Shaping a nanobody against Axin interactor, dorsalization-associated protein

The target is Axin interactor, dorsalization-associated protein, possibly just one domain of it: MTLLTIRIEKIGLKDAGQCIDPYITVSVKDLNGIDLTPVQDTPVASRKEDTYVHFNVDIEIQKHVEKLTKGAAIFFEFKHYKPKKRFTSTKWFAFMEMDEIKPGANCNRTVQETH

The binder starts as this 122-residue nanobody: QVQLVESGGGSVQPGGSLRLSCVVSGYTIISFEIGWFRQVPGKGLEWVSGINVKRGRTYYADSVKGRFTISQDNAKNTVYLQMNSLKPEDTAMYYCAAKSDSSRDDNGDLYWGKGTQVTVSS

Predicted starting complex, target first:
Amino acid sequence: MTLLTIRIEKIGLKDAGQCIDPYITVSVKDLNGIDLTPVQDTPVASRKEDTYVHFNVDIEIQKHVEKLTKGAAIFFEFKHYKPKKRFTSTKWFAFMEMDEIKPGANCNRTVQETH
Amino acid sequence: QVQLVESGGGSVQPGGSLRLSCVVSGYTIISFEIGWFRQVPGKGLEWVSGINVKRGRTYYADSVKGRFTISQDNAKNTVYLQMNSLKPEDTAMYYCAAKSDSSRDDNGDLYWGKGTQVTVSS
């Protein structure tokens, strides 16, 4: 049985350097939007550039790939803190559908938004 | 220039229904992943629902599953959010947002609409 590890290297965003306490949430959702795995947060990234936030973290999906329901997808949200409004908000999202991943081998996947 | 315009918000009683529209201009929606987000006053943006338009795959947050349905009409370049069995907790400003795979944009950012208000109260 195969565990999937997702490597999140960096996210390219306009004004990335202005994001405060940026982090990414990762979860696997079924076709109906129900979480099949616990929501996992990356550490808050401290290395930022004008257009990139660097994470360089691995997230291990907490369920064997073979046990995921048909049509499952990995959901990512980039969140940051807005100090003037005093809350955390989502700036970016993405889905990676599991049928795009080849089963049967250990996979390390880099999630990048590059420009 | 890509622009998103939401409409269909309004006031309803608990248990009521509304259908939100997100009309996209400047590019065909088939090139986008499109999501609905909402913002309750005093809280941050919360993801509600998403669609991969090319594949027709739909996704929902647990809090709205079974009550909300996202759909597309490619001929009208529009994404819809059908909202049924509305609750006071669904009161929020609703935004559509699109992630383009265009190679010439700052591809990390979402394109955002201006929002449409949904108010659920007795």

The site is mostly strand, with aromatic target residues Phe75, Trp92, Phe93 and Phe95 alongside an acidic patch of Glu97, Asp99 and Glu100. At the start, the nanobody's framework lies against the aromatics, its CDR2 loop faces the acids, and CDR3 reaches the target's Gly12, Lys14 and Trp92. Numbering runs sequentially along each chain, not by an antibody scheme.

Every structure and every change in binding here is computed, and none has been confirmed by measurement. Each variant is built on, and compared with, the best so far, called the working design.

1. Which way does binding move with Arg57 to Asp and Tyr59 to Lys, both in CDR2? Sharply downward, by prediction. Arg57 forms a salt bridge with the target's Glu97, while Tyr59 hydrogen-bonds to that acid and rests against Ala73 and Phe95. The variant cannot be placed reliably. An acid facing an acid and a charge on a nonpolar surface are both plausible causes.

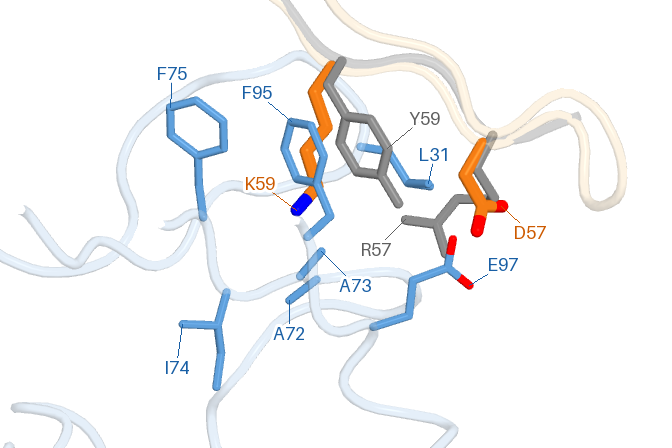
Arg57 to Asp and Tyr59 to Lys laid onto the earlier pose near target Phe95 and Glu97, with old side chains gray, new ones orange and target residues blue. These views use one predicted model apiece and draw its polar contacts as dashes; the text counts only contacts that most of the models share.

2. Does a variant with Glu33 to Arg in CDR1 and Tyr59 to Pro outperform the working design? No, it is predicted to bind far worse. Glu33 only grazes the target's Phe93, Ala94 and Phe95, and no dependable pose emerges after the change. Proline removes Tyr59's ring and restricts the backbone, but the arginine may share the blame.

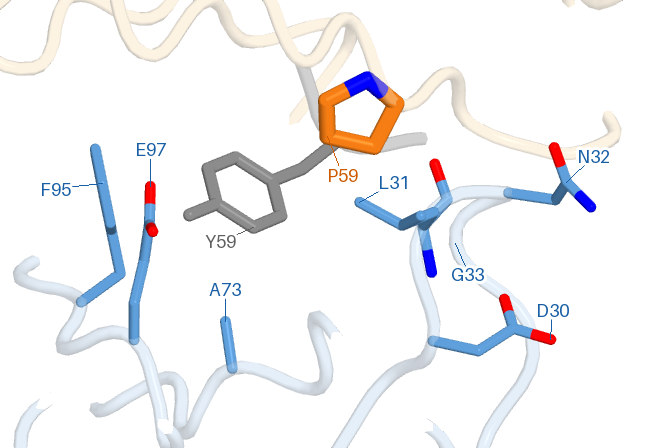
Tyr59 to Pro, near target Ala73, Phe95 and Glu97.

3. Is it true that Tyr59 to Ile alone favors binding? No, predicted binding is about the same. The pose shifts, and isoleucine settles against the target's Lys29, Phe75 and Phe95, without tyrosine's hydrogen bond to Glu97. This suggests that nonpolar bulk matters more here than the hydroxyl. The working design keeps tyrosine.

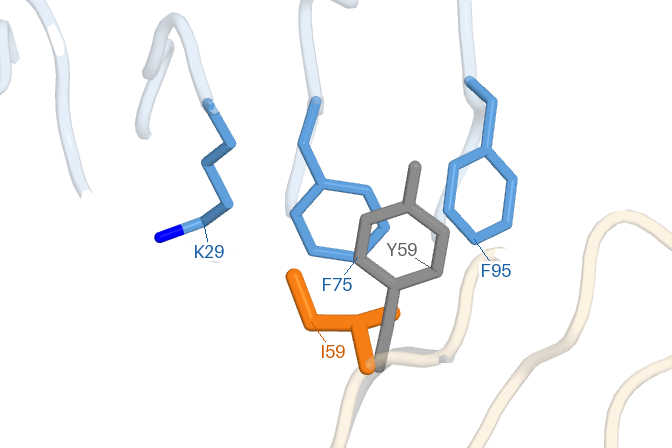
Tyr59 to Ile beside target Lys29, Phe75 and Phe95, with the old binder laid onto the new pose.

4. Do Asn52 to Lys in CDR2 and Asp105 to Phe in CDR3 damage binding? They don't; predicted binding improves greatly. Asn52 hardly reaches the target's Glu97, whereas lysine lies against Glu97 and Phe95 and hydrogen-bonds to the Phe95 backbone. Asp105 only brushes the target's His115, and phenylalanine has no consistent partner in this model. The pair cannot be credited separately here, and both enter the working design.

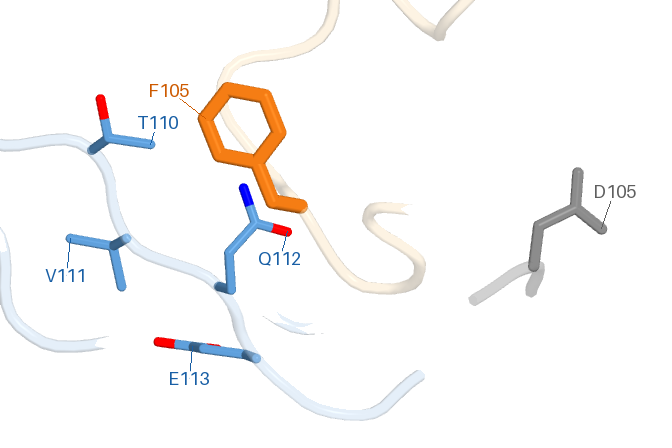
Asp105 to Phe near target Thr110 through Glu113, with the old binder laid onto the new pose.

5. Where does Lys52 to His take binding? Downward, in the prediction. Histidine keeps no stable hold on the target, giving up lysine's contacts with Phe95 and Glu97. The binder's Arg57 also loses a salt bridge to the target's Asp99. The rigid ring may be poorly shaped to engage Glu97, and lysine stays.

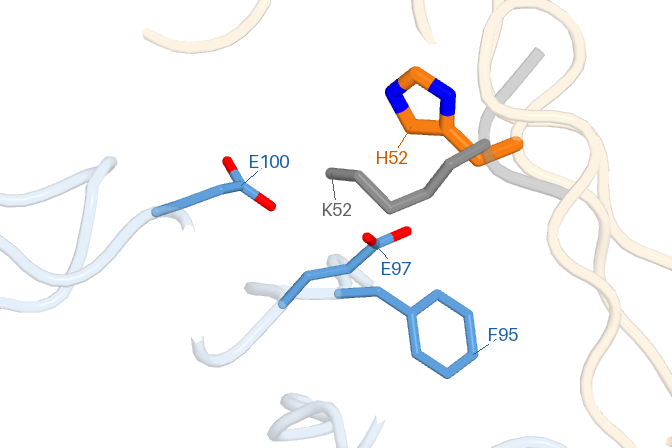
Lys52 to His, near target Phe95, Glu97 and Glu100.

6. Can Arg104 to Thr with Asn107 to Asp, both in CDR3, beat the working design? Yes, the variant is predicted to bind better. Neither residue at 104 holds the target steadily, and 107 merely trades a glancing contact with the target's Gly12 for one with Trp92. Elsewhere, the binder's Glu33 and Arg57 gain packing against the target's Ala94 and Gly71, respectively. The replaced residues' own contacts don't explain the gain. Both replacements are carried forward.

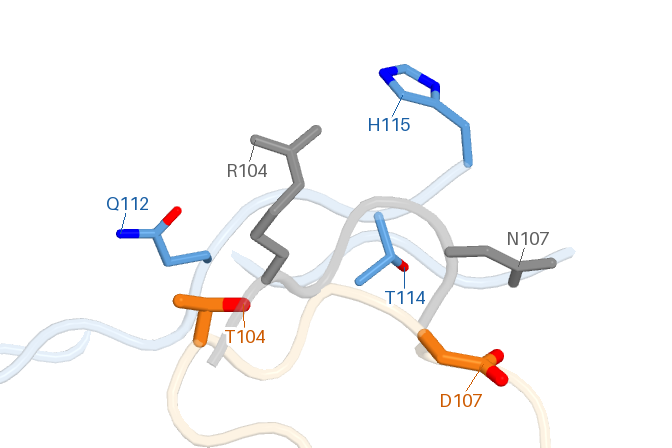
Arg104 to Thr and Asn107 to Asp, with target Gln112, Thr114 and His115.

7. True or false: would Lys52 to Asn with Phe105 to Tyr favor binding? False; the predicted loss is large. In the working design, Lys52 now has a salt bridge to the target's Glu97, and Phe105 nestles against the target's Phe76 and Trp92. The variant has no trustworthy pose. Tyrosine's hydroxyl may fit badly among those rings, though the replacement at 52 clouds that reading.

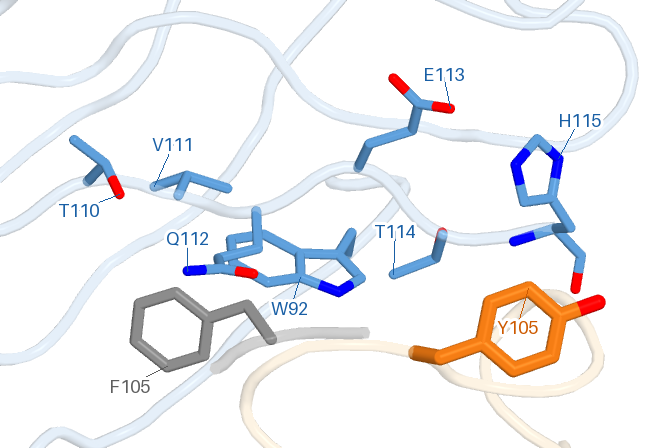
Phe105 to Tyr laid onto the earlier pose, near target Trp92 and Thr110 through His115.

8. Does Ser102 to Pro in CDR3 harm binding? It does, severely, according to the model. Serine has no lasting target contact, and proline only skims the target's Ala94. Other binder residues lose their packing: Glu33 against the target's Phe93, Arg57 against Gly71 and Tyr59 against Lys29. Proline may reshape the loop in a way this particular design cannot absorb.

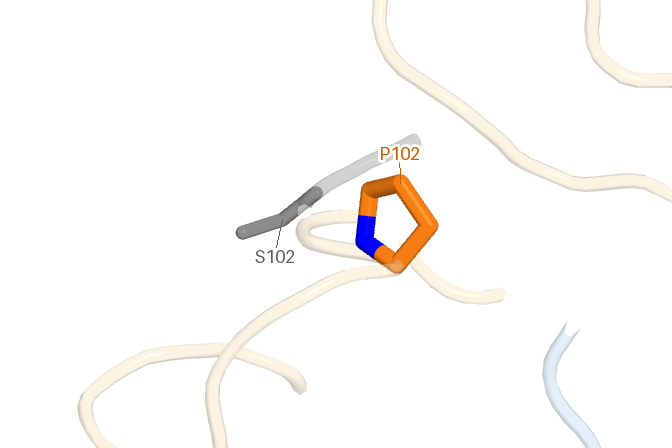
Ser102 to Pro, with no target residue close enough to draw.

9. What happens to binding with Tyr59 to Lys alone? It is predicted to deteriorate sharply. Tyr59 by now touches the target's Lys29, Asp30, Leu31, Ala73 and Phe95 and hydrogen-bonds to the Gly71 backbone. With lysine, the model finds no convincing pose. Since isoleucine was tolerated earlier, the likely trouble is a positive charge on a largely nonpolar patch beside the target's Lys29.

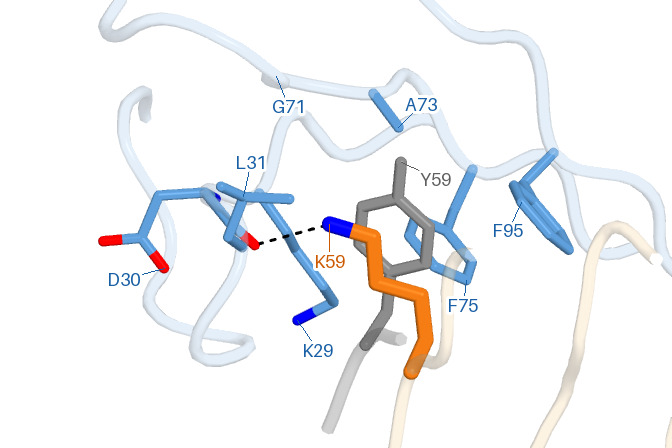
Tyr59 to Lys, among target Lys29, Leu31, Phe75 and Phe95.

10. Does Phe105 to Asp outdo the working design? No, its predicted binding is much poorer. Restoring the starting residue removes the ring that lies against the target's Phe76 and Trp92, and the pose becomes uncertain. This isolates Phe105 as important in the current design, probably because a small, charged side chain cannot replace its hydrophobic packing.

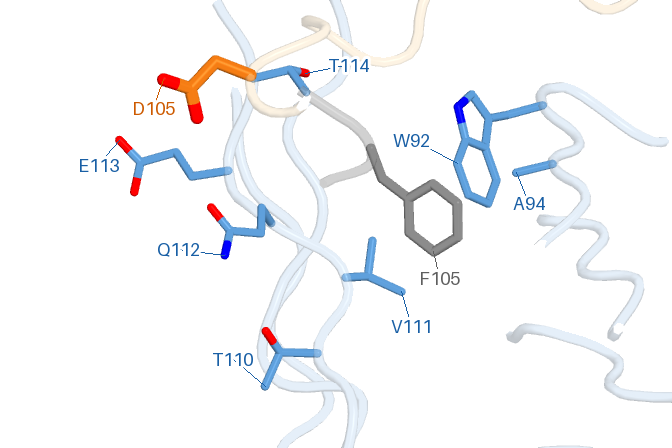
Phe105 to Asp laid onto the earlier pose, near target Trp92, Ala94 and Thr110 through Thr114.

11. Is it true that Glu33 to Val favors binding? Yes, the model predicts an improvement. Glutamate touches the target's Phe93 and Ala94 and hydrogen-bonds to the Phe95 backbone. Valine gives up that bond and sits against both phenylalanines, while the binder's Ala97 also gains contact with Phe93. A compact hydrocarbon seems to suit this aromatic surface better than an acid. Val33 joins the working design.

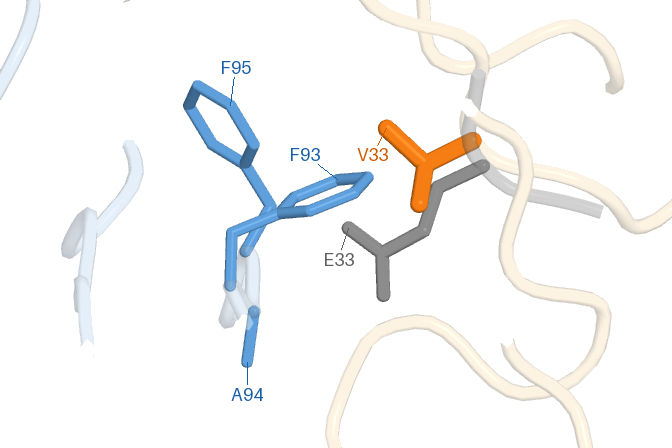
Glu33 to Val, beside target Phe93, Ala94 and Phe95.

12. Does Ala97 to Lys, at the base of CDR3, hurt binding? It does, and the predicted drop is large. Alanine fits against the target's Phe93, but lysine makes only faint contact with Phe93 and Lys91. The binder's Leu45 also loses its packing against the target's Thr90. The spot probably has little room for a long chain, especially one bringing positive charge toward the target's Lys91.

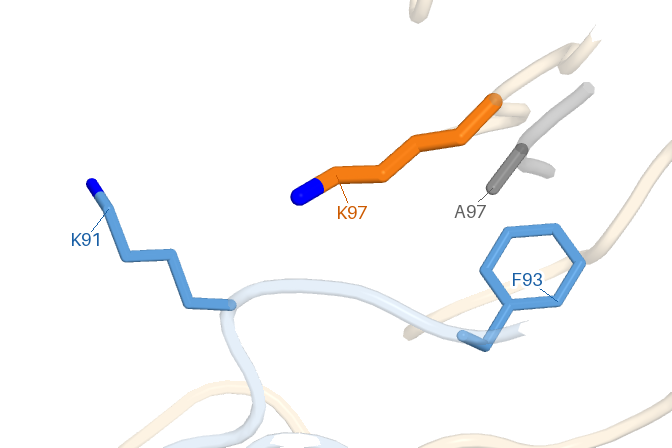
Ala97 to Lys, beside target Lys91 and Phe93.

13. In which direction does Asp106 to Glu, in CDR3, shift binding? Downward, as modelled. Asp106 lies against the target's Gly12, with a backbone hydrogen bond to Trp92. Glutamate instead reaches the target's Lys10, Tyr52 and Asn108, forming a salt bridge with Lys10. Meanwhile the binder's Val33 and Ala97 lose contact with the target's Phe95 and Phe93, respectively. The new salt bridge apparently fails to repay the lost fit.

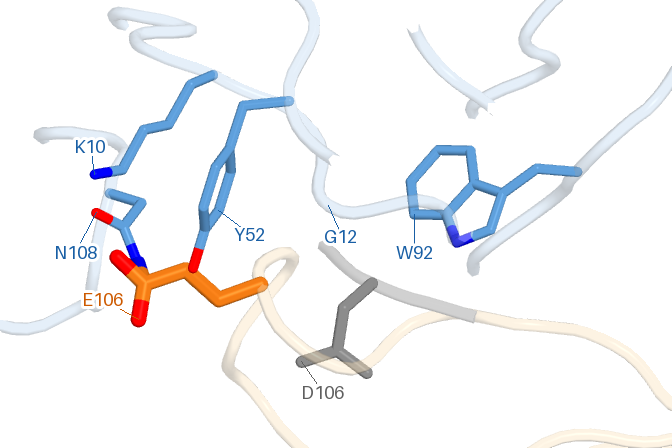
Asp106 to Glu, among target Lys10, Gly12, Tyr52, Trp92 and Asn108.

14. Does Ser102 to Pro together with Asp106 to Glu surpass the working design? No, it is predicted to bind less well. Ser102 now hydrogen-bonds to the target's Phe95 backbone, which proline only brushes. Glu106 leaves the target's Gly12 and Trp92 for marginal contacts with Glu113 through His115, and the binder's Asp107 loses a salt bridge to the target's Lys14. Glutamate alone was already unfavorable, so proline's share is unclear.

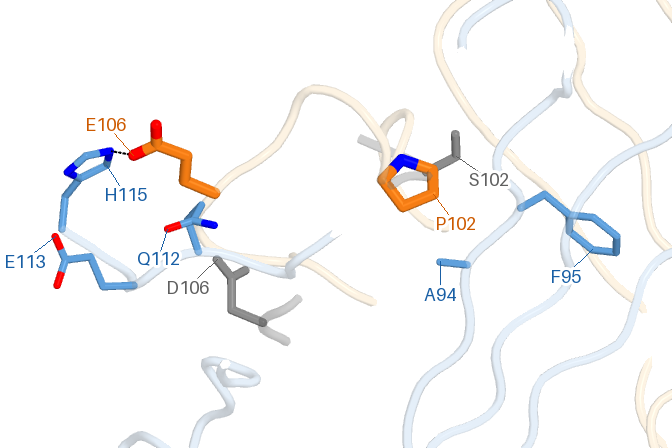
Ser102 to Pro and Asp106 to Glu near target Ala94, Phe95, Glu113 and His115, with the old binder laid onto the new pose.

15. True or false: would Thr28 to Ser in CDR1 with Lys52 to Asn favor binding? False; predicted binding hardly changes. Position 28 has no regular target partner either way. Asn52 replaces the salt bridge to the target's Glu97 with a hydrogen bond, and the binder's Arg55 picks up salt bridges to the target's Glu97 and Glu100. Charge at 52 therefore looks dispensable here, and the working design stands.

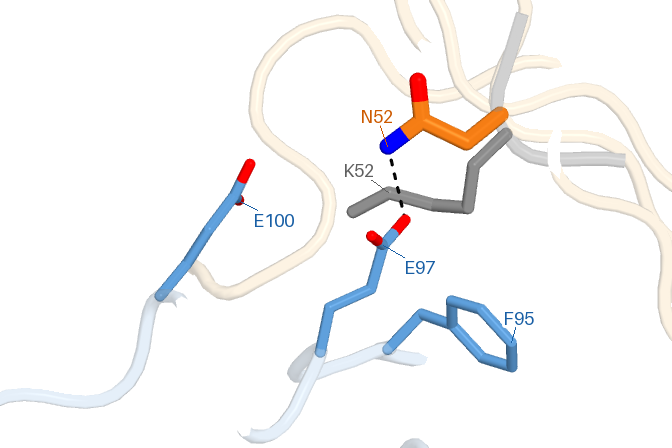
Lys52 to Asn, near target Phe95, Glu97 and Glu100.

16. Does Lys52 to Asn with Ser102 to Pro damage binding? It doesn't; predicted binding holds about level. Asn52 again hydrogen-bonds to the target's Glu97, and Pro102 makes a backbone-to-backbone hydrogen bond with the target's Phe95, taking over from serine. Proline's cost thus seems to depend on its surroundings. Neither replacement is kept.

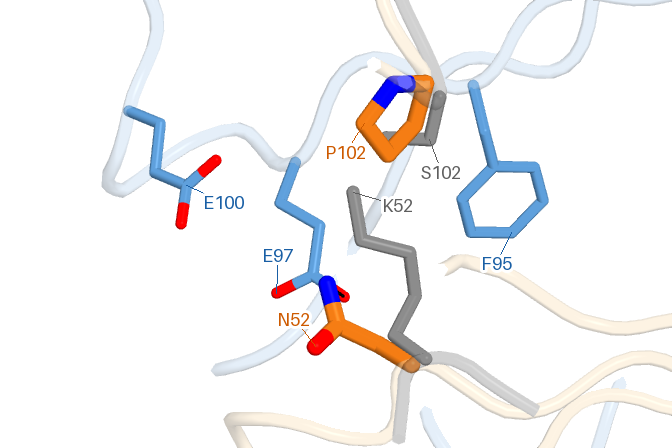
Lys52 to Asn and Ser102 to Pro, near target Phe95, Glu97 and Glu100.

The best design overall comes from variant 11 and carries Glu33 to Val, Asn52 to Lys, Arg104 to Thr, Asp105 to Phe and Asn107 to Asp. It is predicted to bind far better than the start, with a confidently modelled interface.

Its sequence is: QVQLVESGGGSVQPGGSLRLSCVVSGYTIISFVIGWFRQVPGKGLEWVSGIKVKRGRTYYADSVKGRFTISQDNAKNTVYLQMNSLKPEDTAMYYCAAKSDSSTFDDGDLYWGKGTQVTVSS

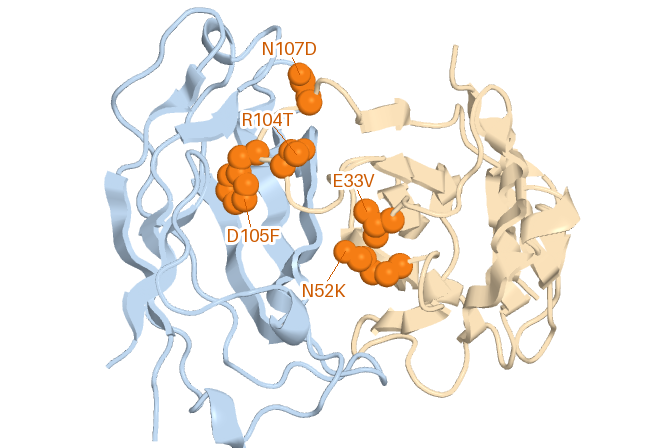
The final complex, with the target pale blue, the binder pale orange and side chains that differ from the start as orange spheres.

So what does this target want? The predictions favor nonpolar cover for its aromatic strands. Binder Val33 and a small Ala97 meet the target's Phe93, supported by the framework's Phe37, while Trp47 covers the target's Phe75 and Phe95. Position 59 favors a bulky, uncharged side chain, tyrosine or, in the starting design, isoleucine. Phe105 ends up against the target's Ile8, Ile11, Phe76 and Trp92.

Polar contacts flank that core. Binder position 52 favors a residue that engages the target's Glu97, either lysine or, in the final setting, asparagine, and Arg57 pairs with the target's Glu97 and Asp99. In CDR3, Asp106 and Asp107 lie along the target's Gly12, with Asp107 also pairing with the target's Lys14.

The predictions argue against lysine at binder positions 59 and 97, aspartate at 105, histidine at 52 and glutamate at 106. Proline at 102 is a risk, ranging from neutral to very costly in the variants that carry it. Asp57, Arg33, Pro59 and Tyr105 appear only in unfavorable pairs, so each remains a suspect.